The nanobody covers a largely helical surface near the N-terminus of a cyclin from Giardia intestinalis, where leucine, methionine and tyrosine side chains lie among polar residues, bordered by loops. All structures and outcomes here are computed predictions rather than measurements.

Target sequence: MSLKKVSLVAQQTLGYVAIFAAQVSGELDPMSMYGYFLNLVLRSRCELHIFVYASCVAYNVFCIWTGQLSALHVRRIFLAALSLSYNLLSDTGAEASAWAGVADDSLSETELARLQQWVLSVTGWNIHLLSSDIDRIWASILKGRSISPSAPLSC

Starting binder: DVQLVESGGGLVQAGGSLRLSCAASGFTLSNDVVYWGRQAPGKGREWVSGIFPGDNLIAYASSVKGRFTISRDNAKNTLYLQMNNLKPEDTALYYCAKFDTTDDDAPEYWGQGTQVTVSS

Computed backbone of the complex, before any changes:
């Protein structure tokens, strides 16, 4: 993905994830969620495959968490998942202070670190997804079927 | 320069139909996420419907689903909103919008809007 432009494939990918995330949070406006993800990708300059990976990590969190999540909670879970995935998949990694500023949602470095640990705890410290896990989870995201009361049981 | 110019609004009786147009210049509609929003008097902006690149992903607000249809004509670089079975609560200034996908801060571009008034 170019640092200067977001490709057609990237915009489609962000769109699928934004609609999914809006469904999880009960947000009526998926464009607000899309704008958030677009800013994350533009400001972090992360590669699209890292964003897809992070989306799958977030999906697993949402599968385990049965309560209602606000749009703010969903956005912060995605930020934590993205920063963790970036550190896992990137040779260079980035500090929590850099990631806290990326989302511009008044999240401190300490709060982000706590969210990262919470994501790890909820997932049983298992964020090393196999290609088959990614394929399975991504297919669920693309269907637009969420973890609502009638959501698939294949978490 | 990015410009979005809406047209097709007007006064219509409840149950009627209108088709809104959004003529885009300065970018190619099919390469970006574009959407319709509206703002009723005394209320904040409300998202109505969006279309993503590739034509595979279209979304509607629950209040308009089944009544409104978003589409685009790539040859004319124009976005449309077909509004059927209009209700008084659909009365609003309708605008089209897009995000900047080039760098830092993804600001929104939107047009002046076109007024839709639905009488009972």
């Amino acid at each position: 993905m170019s640092l200067k432009k977001v490709s057609l494939v990237a915009q489609q990918t962000l769109g699928y994830v934004a609609i999914f995330a809006a469904q999880v949070s009960g947000e009526l406006d998926p464009m607000s969620m899309y704008g958030y993800f677009l800013n994350l990708v533009l400001r972090s300059r992360c590669e699209l495959h890292i964003f897809v990976y992070a989306s799958c990590v977030a999906y697993n969190v949402f599968c385990i968490w049965t309560g209602q999540l606000s749009a703010l909670h969903v956005r912060r879970i995605f930020l934590a998942a993205l920063s963790l995935s970036y550190n896992l998949l990137s040779d260079t990694g980035a500090e929590a202070s850099a990631w806290a500023g990326v989302a511009d949602d008044s999240l401190s470095e300490t709060e982000l670190a706590r969210l990262q640990q919470w994501v790890l705890s909820v997932t049983g410290w298992n964020i090393h997804l196999l290609s088959s896990d990614i394929d399975r989870i991504w297919a669920s995201i693309l269907k637009g079927r969420s973890i609502s009361p009638s959501a698939p049981l294949s978490c | 320069d990015v410009q979005l110019v809406e047209s097709g609004g007007g006064l219509v009786q409840a149950g009627g139909s209108l088709r809104l147009s959004c003529a885009a210049s300065g970018f190619t509609l099919s390469n970006d996420v574009v959407y319709w929003g509206r703002q009723a008097p005394g209320k904040g902006r409300e998202w109505v419907s969006g279309i993503f690149p590739g034509d595979n992903l279209i979304a509607y607000a629950s209040s308009v689903k089944g009544r409104f249809t978003i589409s685009r004509d790539n040859a004319k670089n124009t976005l449309y909103l077909q509004m059927n079975n209009l209700k008084p609560e659909d009365t609003a200034l309708y605008y089209c919008a897009k995000f900047d996908t080039t760098d830092d801060d993804a600001p929104e571009y939107w047009g002046q809007g076109t007024q839709v008034t639905v009488s009972s």

Numbering is sequential along each chain and follows no antibody scheme. Mutated residues are always the binder's, and the residues they contact are the target's. Each design is built on the baseline, the best design so far.

The first design mutates Asp105 to Tyr in CDR3, where the aspartate only grazes target Asn39 and Arg43. Predicted binding improves, and this becomes the baseline. Tyr105 lies against Arg43 and takes over from binder Ala106 a backbone hydrogen bond to Asn39. The ring probably offers the arginine a broad surface to rest on.

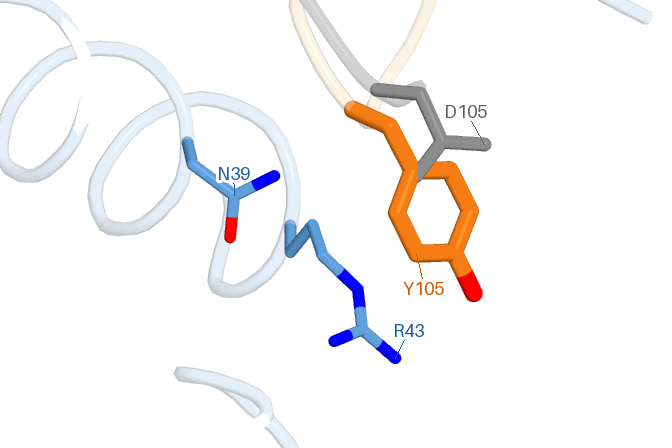
Asp105 to Tyr beside target Asn39 and Arg43, with the old side chain gray, the new one orange and target residues blue. Only one of the repeated predictions is pictured each time, with dashes for its possible hydrogen bonds; a bond that most other predictions lack is treated as absent in the text.

Next come Asn56 to Gln, Phe99 to Leu and Ala106 to Ser. Asn56 brushes target Arg145, Phe99 covers Tyr34, Gly35 and Leu38, and Ala106 also meets Leu38. The computed verdict is strongly detrimental. No reliable pose emerges, possibly because nonpolar cover around Leu38 shrinks.

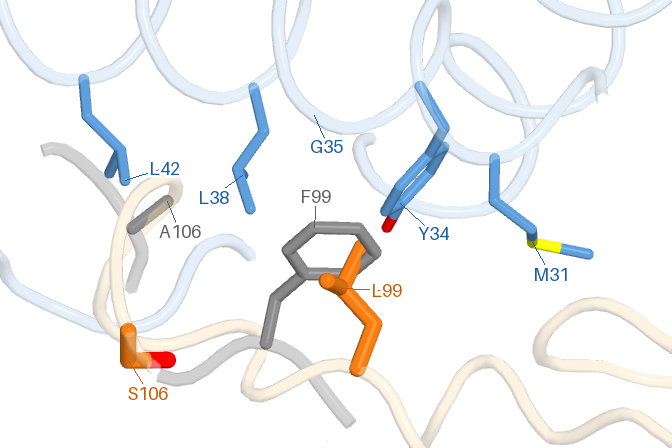
Phe99 to Leu and Ala106 to Ser near target Tyr34, Gly35 and Leu38.

Asn56 to Tyr and Asp103 to Trp alter light contacts with target Arg145 and Leu42, while Tyr105 to Ser replaces the ring on Arg43. With these, the binder is predicted to bind far more loosely. Its placement is uncertain, though losing the ring may contribute.

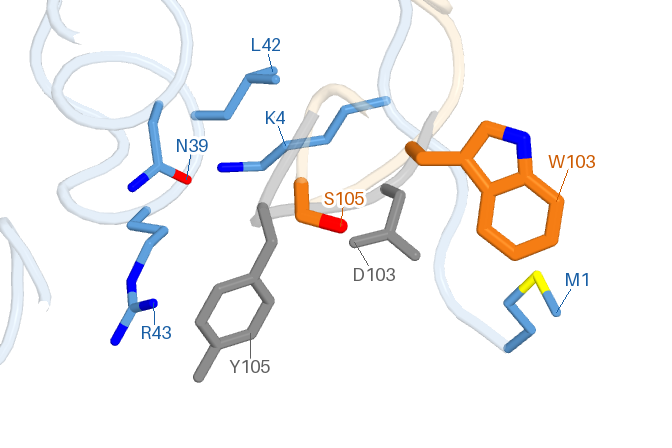
Tyr105 to Ser and Asp103 to Trp near target Asn39, Leu42 and Arg43.

Asn31 to Gln, Tyr35 to Leu and Ala106 to Trp change residues touching target Gln11, Met31 and Leu38, respectively. The prediction is a large regression from the baseline. The first two contacts persist, but Trp106 leaves Leu38 and only skims Asp29, suggesting it is too bulky for the alanine's place.

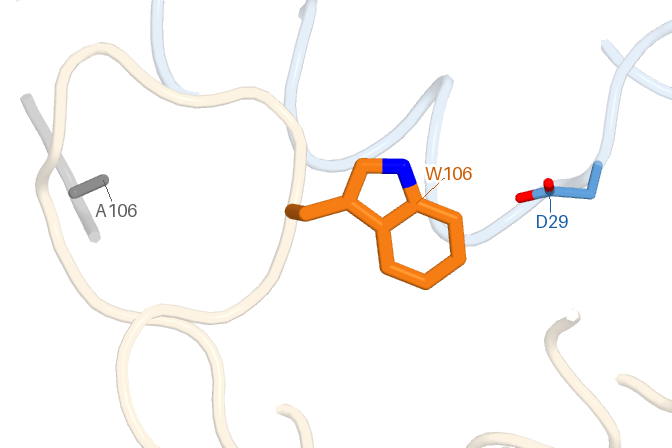
Ala106 to Trp near target Asp29, with the old binder laid onto the new pose.

Val33 to Thr changes a CDR1 residue that rests on target Met31 and Tyr34 and makes a backbone hydrogen bond to Gln11. Predicted binding remains comparable, and the baseline stands. The hydroxyl adds hydrogen bonds to Gln11 and Tyr34, which may only repay the cost of burying it.

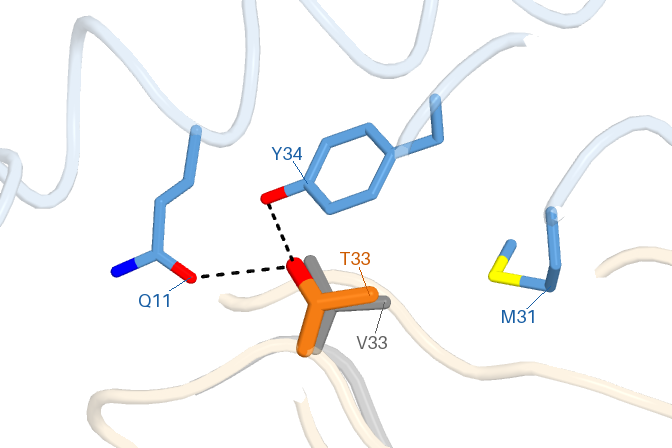
Val33 to Thr among target Gln11, Met31 and Tyr34.

Another design combines Asn31 to Gln, Leu57 to Gln and Asp104 to Leu. Asn31 bonds to target Gln11, Leu57 covers Gly15, Tyr16, Ile19 and Arg145, and Asp104 sits loosely by Arg43 and Arg45. The model judges the set very harmful. It finds no dependable pose; glutamine plausibly suits the leucine's mostly nonpolar patch poorly.

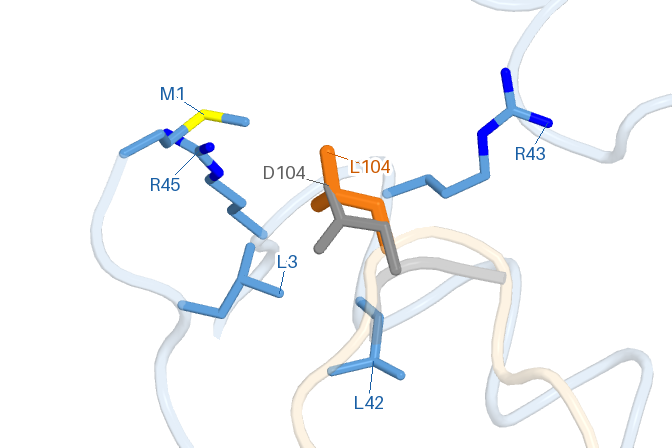
Asp104 to Leu near target Leu42, Arg43 and Arg45.

Tyr35 to Arg, Pro53 to Ser and Asp104 to Ser follow. Tyr35 touches target Met31, Pro53 meets Leu8, Gln11 and Gln12, and Asp104 is peripheral. Once these are in, modelled binding is much looser. Ser53 loses Leu8 and Arg35 puts a charge against Met31, either of which could be costly.

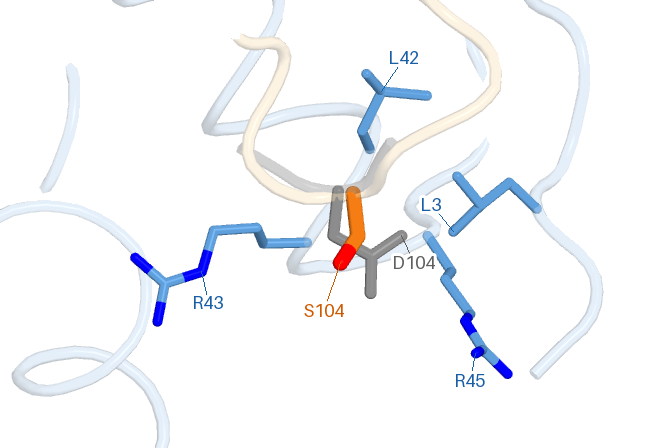
Asp104 to Ser near target Leu3, Leu42, Arg43 and Arg45.

Val33 to Tyr and Phe99 to Trp enlarge two residues touching target Tyr34, while Thr102 to Val alters a faint contact with Ser2 and Leu3. The design is predicted to fall far below the baseline. Its pose is unresolved, perhaps through crowding around Tyr34.

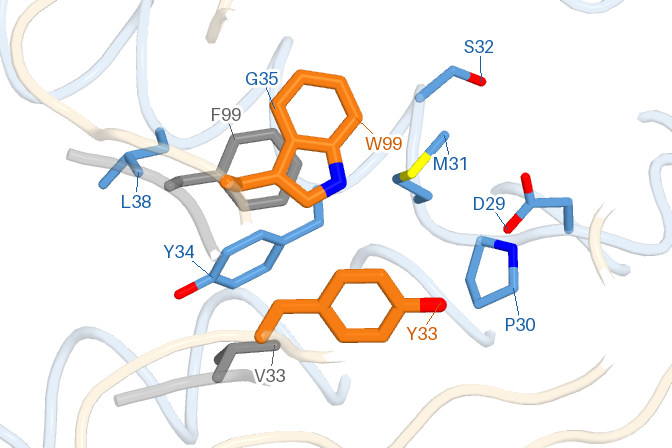
Phe99 to Trp and Val33 to Tyr near target Met31, Tyr34 and Leu38.

Asp32 to Glu, Phe99 to Tyr and Tyr105 to Asp change a marginal contact with target Gln11 and the rings on Tyr34 and Arg43. Predicted binding deteriorates. Tyr99 adds a hydrogen bond to the Met31 backbone, and Asp105 forms a salt bridge with Arg43, which may not make up for the lost ring.

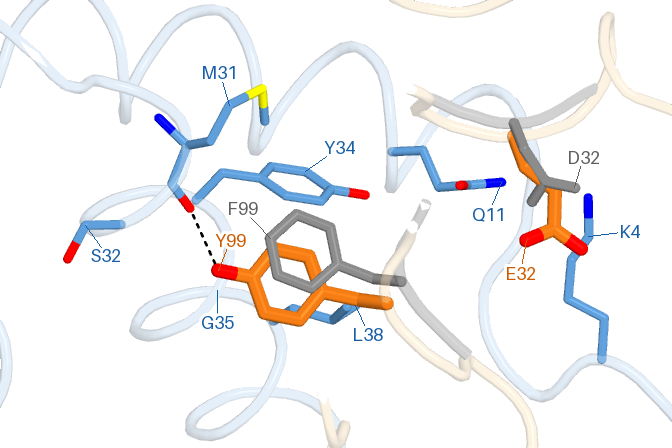
Phe99 to Tyr and Asp32 to Glu near target Gln11, Met31 and Tyr34.

Val33 to Thr and Phe99 to Tyr, both against target Tyr34, now join Asp55 to Gly, at a CDR2 position without steady contact. The computed verdict is beneficial, and all three enter the baseline. Thr33 hydrogen bonds to Gln11 and Tyr34, and Tyr99 to the Met31 backbone while keeping its ring contacts. Adding hydroxyls with little change of shape may help, but no single mutation can be credited.

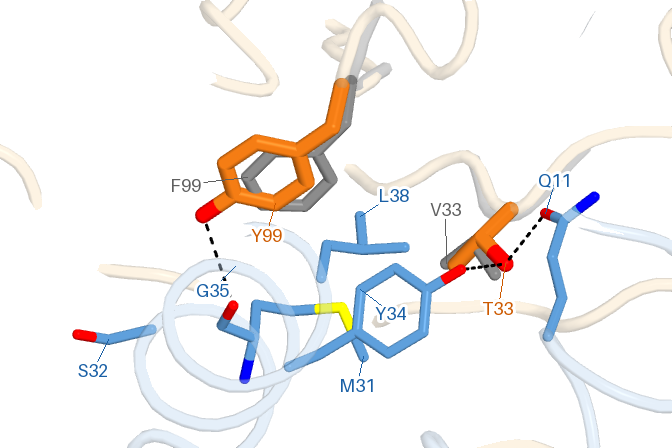
Phe99 to Tyr and Val33 to Thr near target Gln11, Met31 and Tyr34.

The next design carries Phe52 to Trp, Ile58 to Ser and Tyr99 to Met. Both old rings contact target Met31 and Tyr34, while Ile58 has no steady partner. This binder is expected to hold more loosely. Trp52 adds Ile19, but Met99 keeps only Tyr34, so the loss likely lies there.

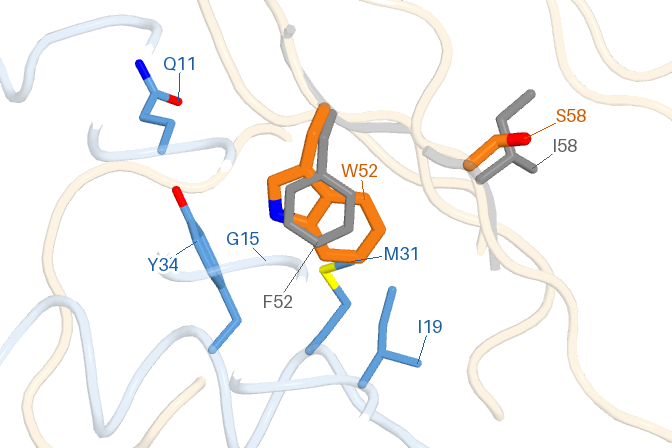
Phe52 to Trp and Ile58 to Ser near target Gly15, Ile19 and Met31.

Asp32 to Glu, Ile58 to Thr and Tyr105 to Asp come together. In this baseline Asp32 forms a salt bridge with target Lys4, Ile58 stays clear, and Tyr105 leans on Arg43. The result is a predicted regression. Asp105 pairs with Arg43, but the ring is gone and Glu32 loses the Lys4 bridge, suggesting that length matters as well as charge.

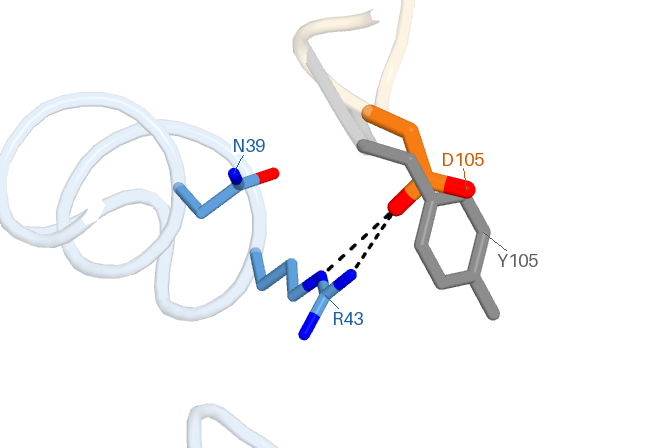
Tyr105 to Asp beside target Asn39 and Arg43.

Tyr35 to Asn, Pro53 to Arg and Gly54 to Asp replace residues on target Met31, on Leu8 and near Gln12, respectively. Modelled binding deteriorates sharply. Without a trustworthy pose, contacts cannot explain it, though replacing proline and glycine may distort the CDR2 turn.

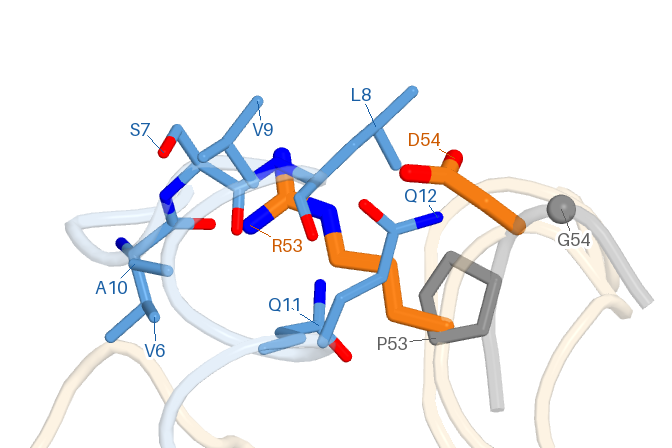
Pro53 to Arg and Gly54 to Asp near target Leu8, Gln11 and Gln12, with the variant laid onto the earlier pose.

Tyr35 to Ala, Thr101 to Trp and Asp104 to Gln are next. Tyr35 meets target Met31, Thr101 touches Val6 and Leu38 and bonds backbone to backbone with Lys5, and Asp104 forms salt bridges with Lys5 and Arg45. The predicted effect is detrimental. The pose shifts, Trp101 reaches Met31 and Tyr34, and Ala35 and Gln104 lack steady contacts. CDR1 loses backbone bonds to Lys4 and Gln11, perhaps displaced by the large ring.

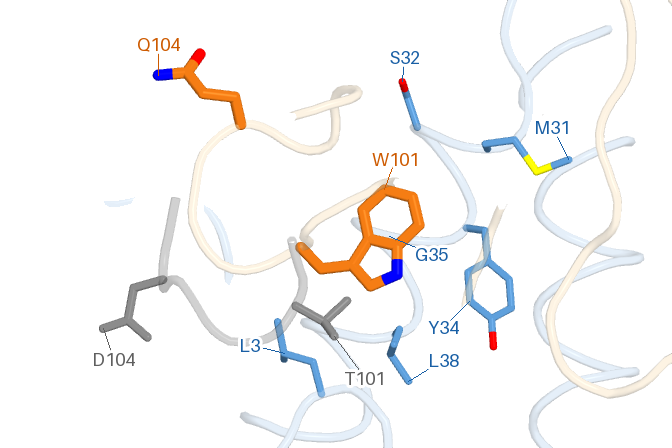
Thr101 to Trp and Asp104 to Gln near target Met31, Tyr34 and Leu38, with the old binder laid onto the new pose.

Thr33 to Ser and Tyr99 to Met alter two partners of target Tyr34, and Ala59 to Leu enlarges a residue just reaching Ile19 and Pro30. With these, the binder is predicted to bind much more weakly. The pose is unclear, but thinner packing around Tyr34 is a possible cause.

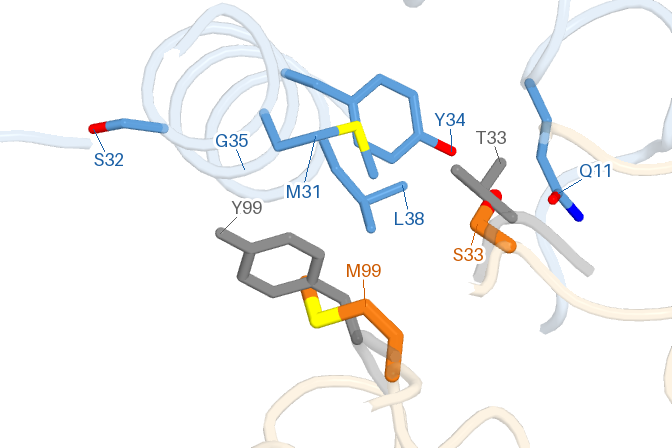
Tyr99 to Met and Thr33 to Ser near target Gln11, Met31 and Tyr34.

Gly54 to Glu adds a side chain where CDR2 lightly meets target Gln12. This is a predicted step down from the baseline. Glu54 rests against Gln12, but binder Pro53 loses its backbone bond there, and binder Asn31 and Asp32 lose their bonds to Lys4. Glycine probably lets the loop seat properly.

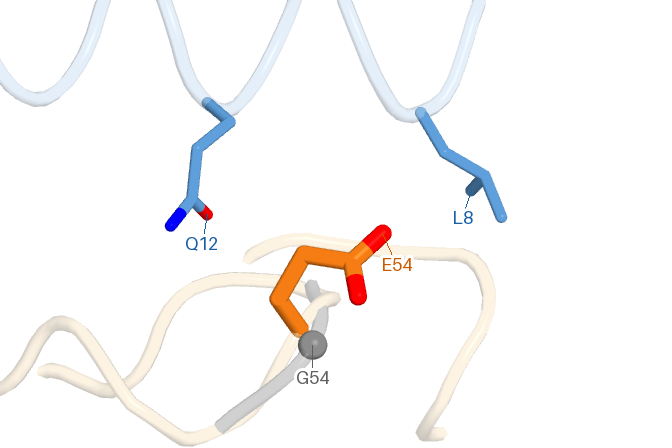
Gly54 to Glu beside target Leu8 and Gln12.

Asn31 to Asp, Thr101 to Val and Tyr105 to Asp change residues lying on target Leu8, Val6 and Arg43, respectively. Computed binding weakens. Their backbone bonds survive, but Asp31 loses Leu8 and Asp105 again trades ring packing for a salt bridge, apparently a poor exchange.

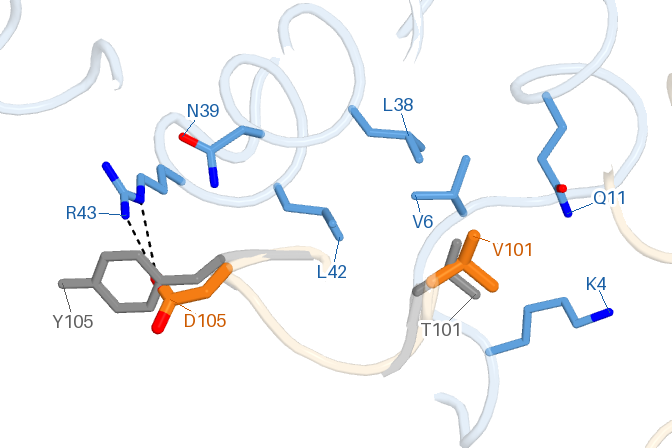
Thr101 to Val and Tyr105 to Asp near target Val6, Leu38 and Arg43.

Asn31 to Thr changes a residue that touches target Leu8 and makes backbone bonds to Lys4 and Gln11. The predicted effect is inconsequential, so the baseline stays. Thr31 keeps those contacts and adds a hydrogen bond to Lys4, suggesting that the backbone does most of the work here.

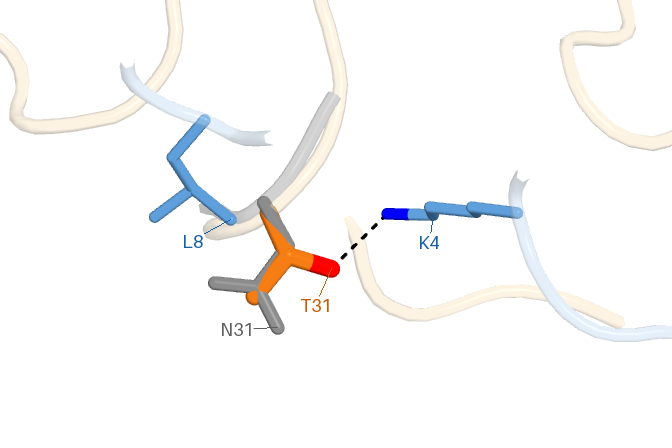
Asn31 to Thr beside target Lys4 and Leu8.

The best design carries Val33 to Thr, Asp55 to Gly, Phe99 to Tyr and Asp105 to Tyr. It is predicted to bind far better than the start, with a confidently modelled interface.

Final binder: DVQLVESGGGLVQAGGSLRLSCAASGFTLSNDTVYWGRQAPGKGREWVSGIFPGGNLIAYASSVKGRFTISRDNAKNTLYLQMNNLKPEDTALYYCAKYDTTDDYAPEYWGQGTQVTVSS

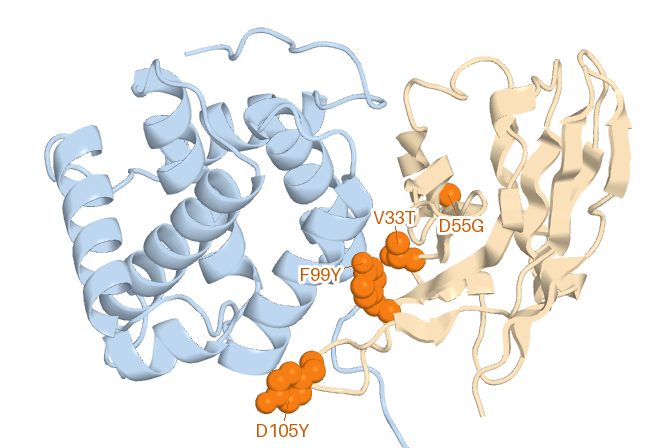
The final complex, with the target pale blue, the binder pale orange and side chains that differ from the start as orange spheres.

The predictions favor a binder that surrounds target Met31, Tyr34 and Leu38 with aromatic side chains at positions 35, 52 and 99, and compact ones at 33, 101 and 106. Valine and threonine both serve at 33. At 105 they prefer tyrosine against target Arg43, even though aspartate can form a salt bridge there.

Around this core, the favored design keeps binder Pro53 on target Leu8, glycine at 54, nonpolar Leu57 on target Tyr16 and Ile19, and aspartates at 32 and 104 facing target Lys4, Lys5 and Arg45. The predictions argue against glutamate at 54 and, less certainly because these mutations come in groups, against removing the ring at 35 or 99 or placing large aromatics at 33, 101 or 106.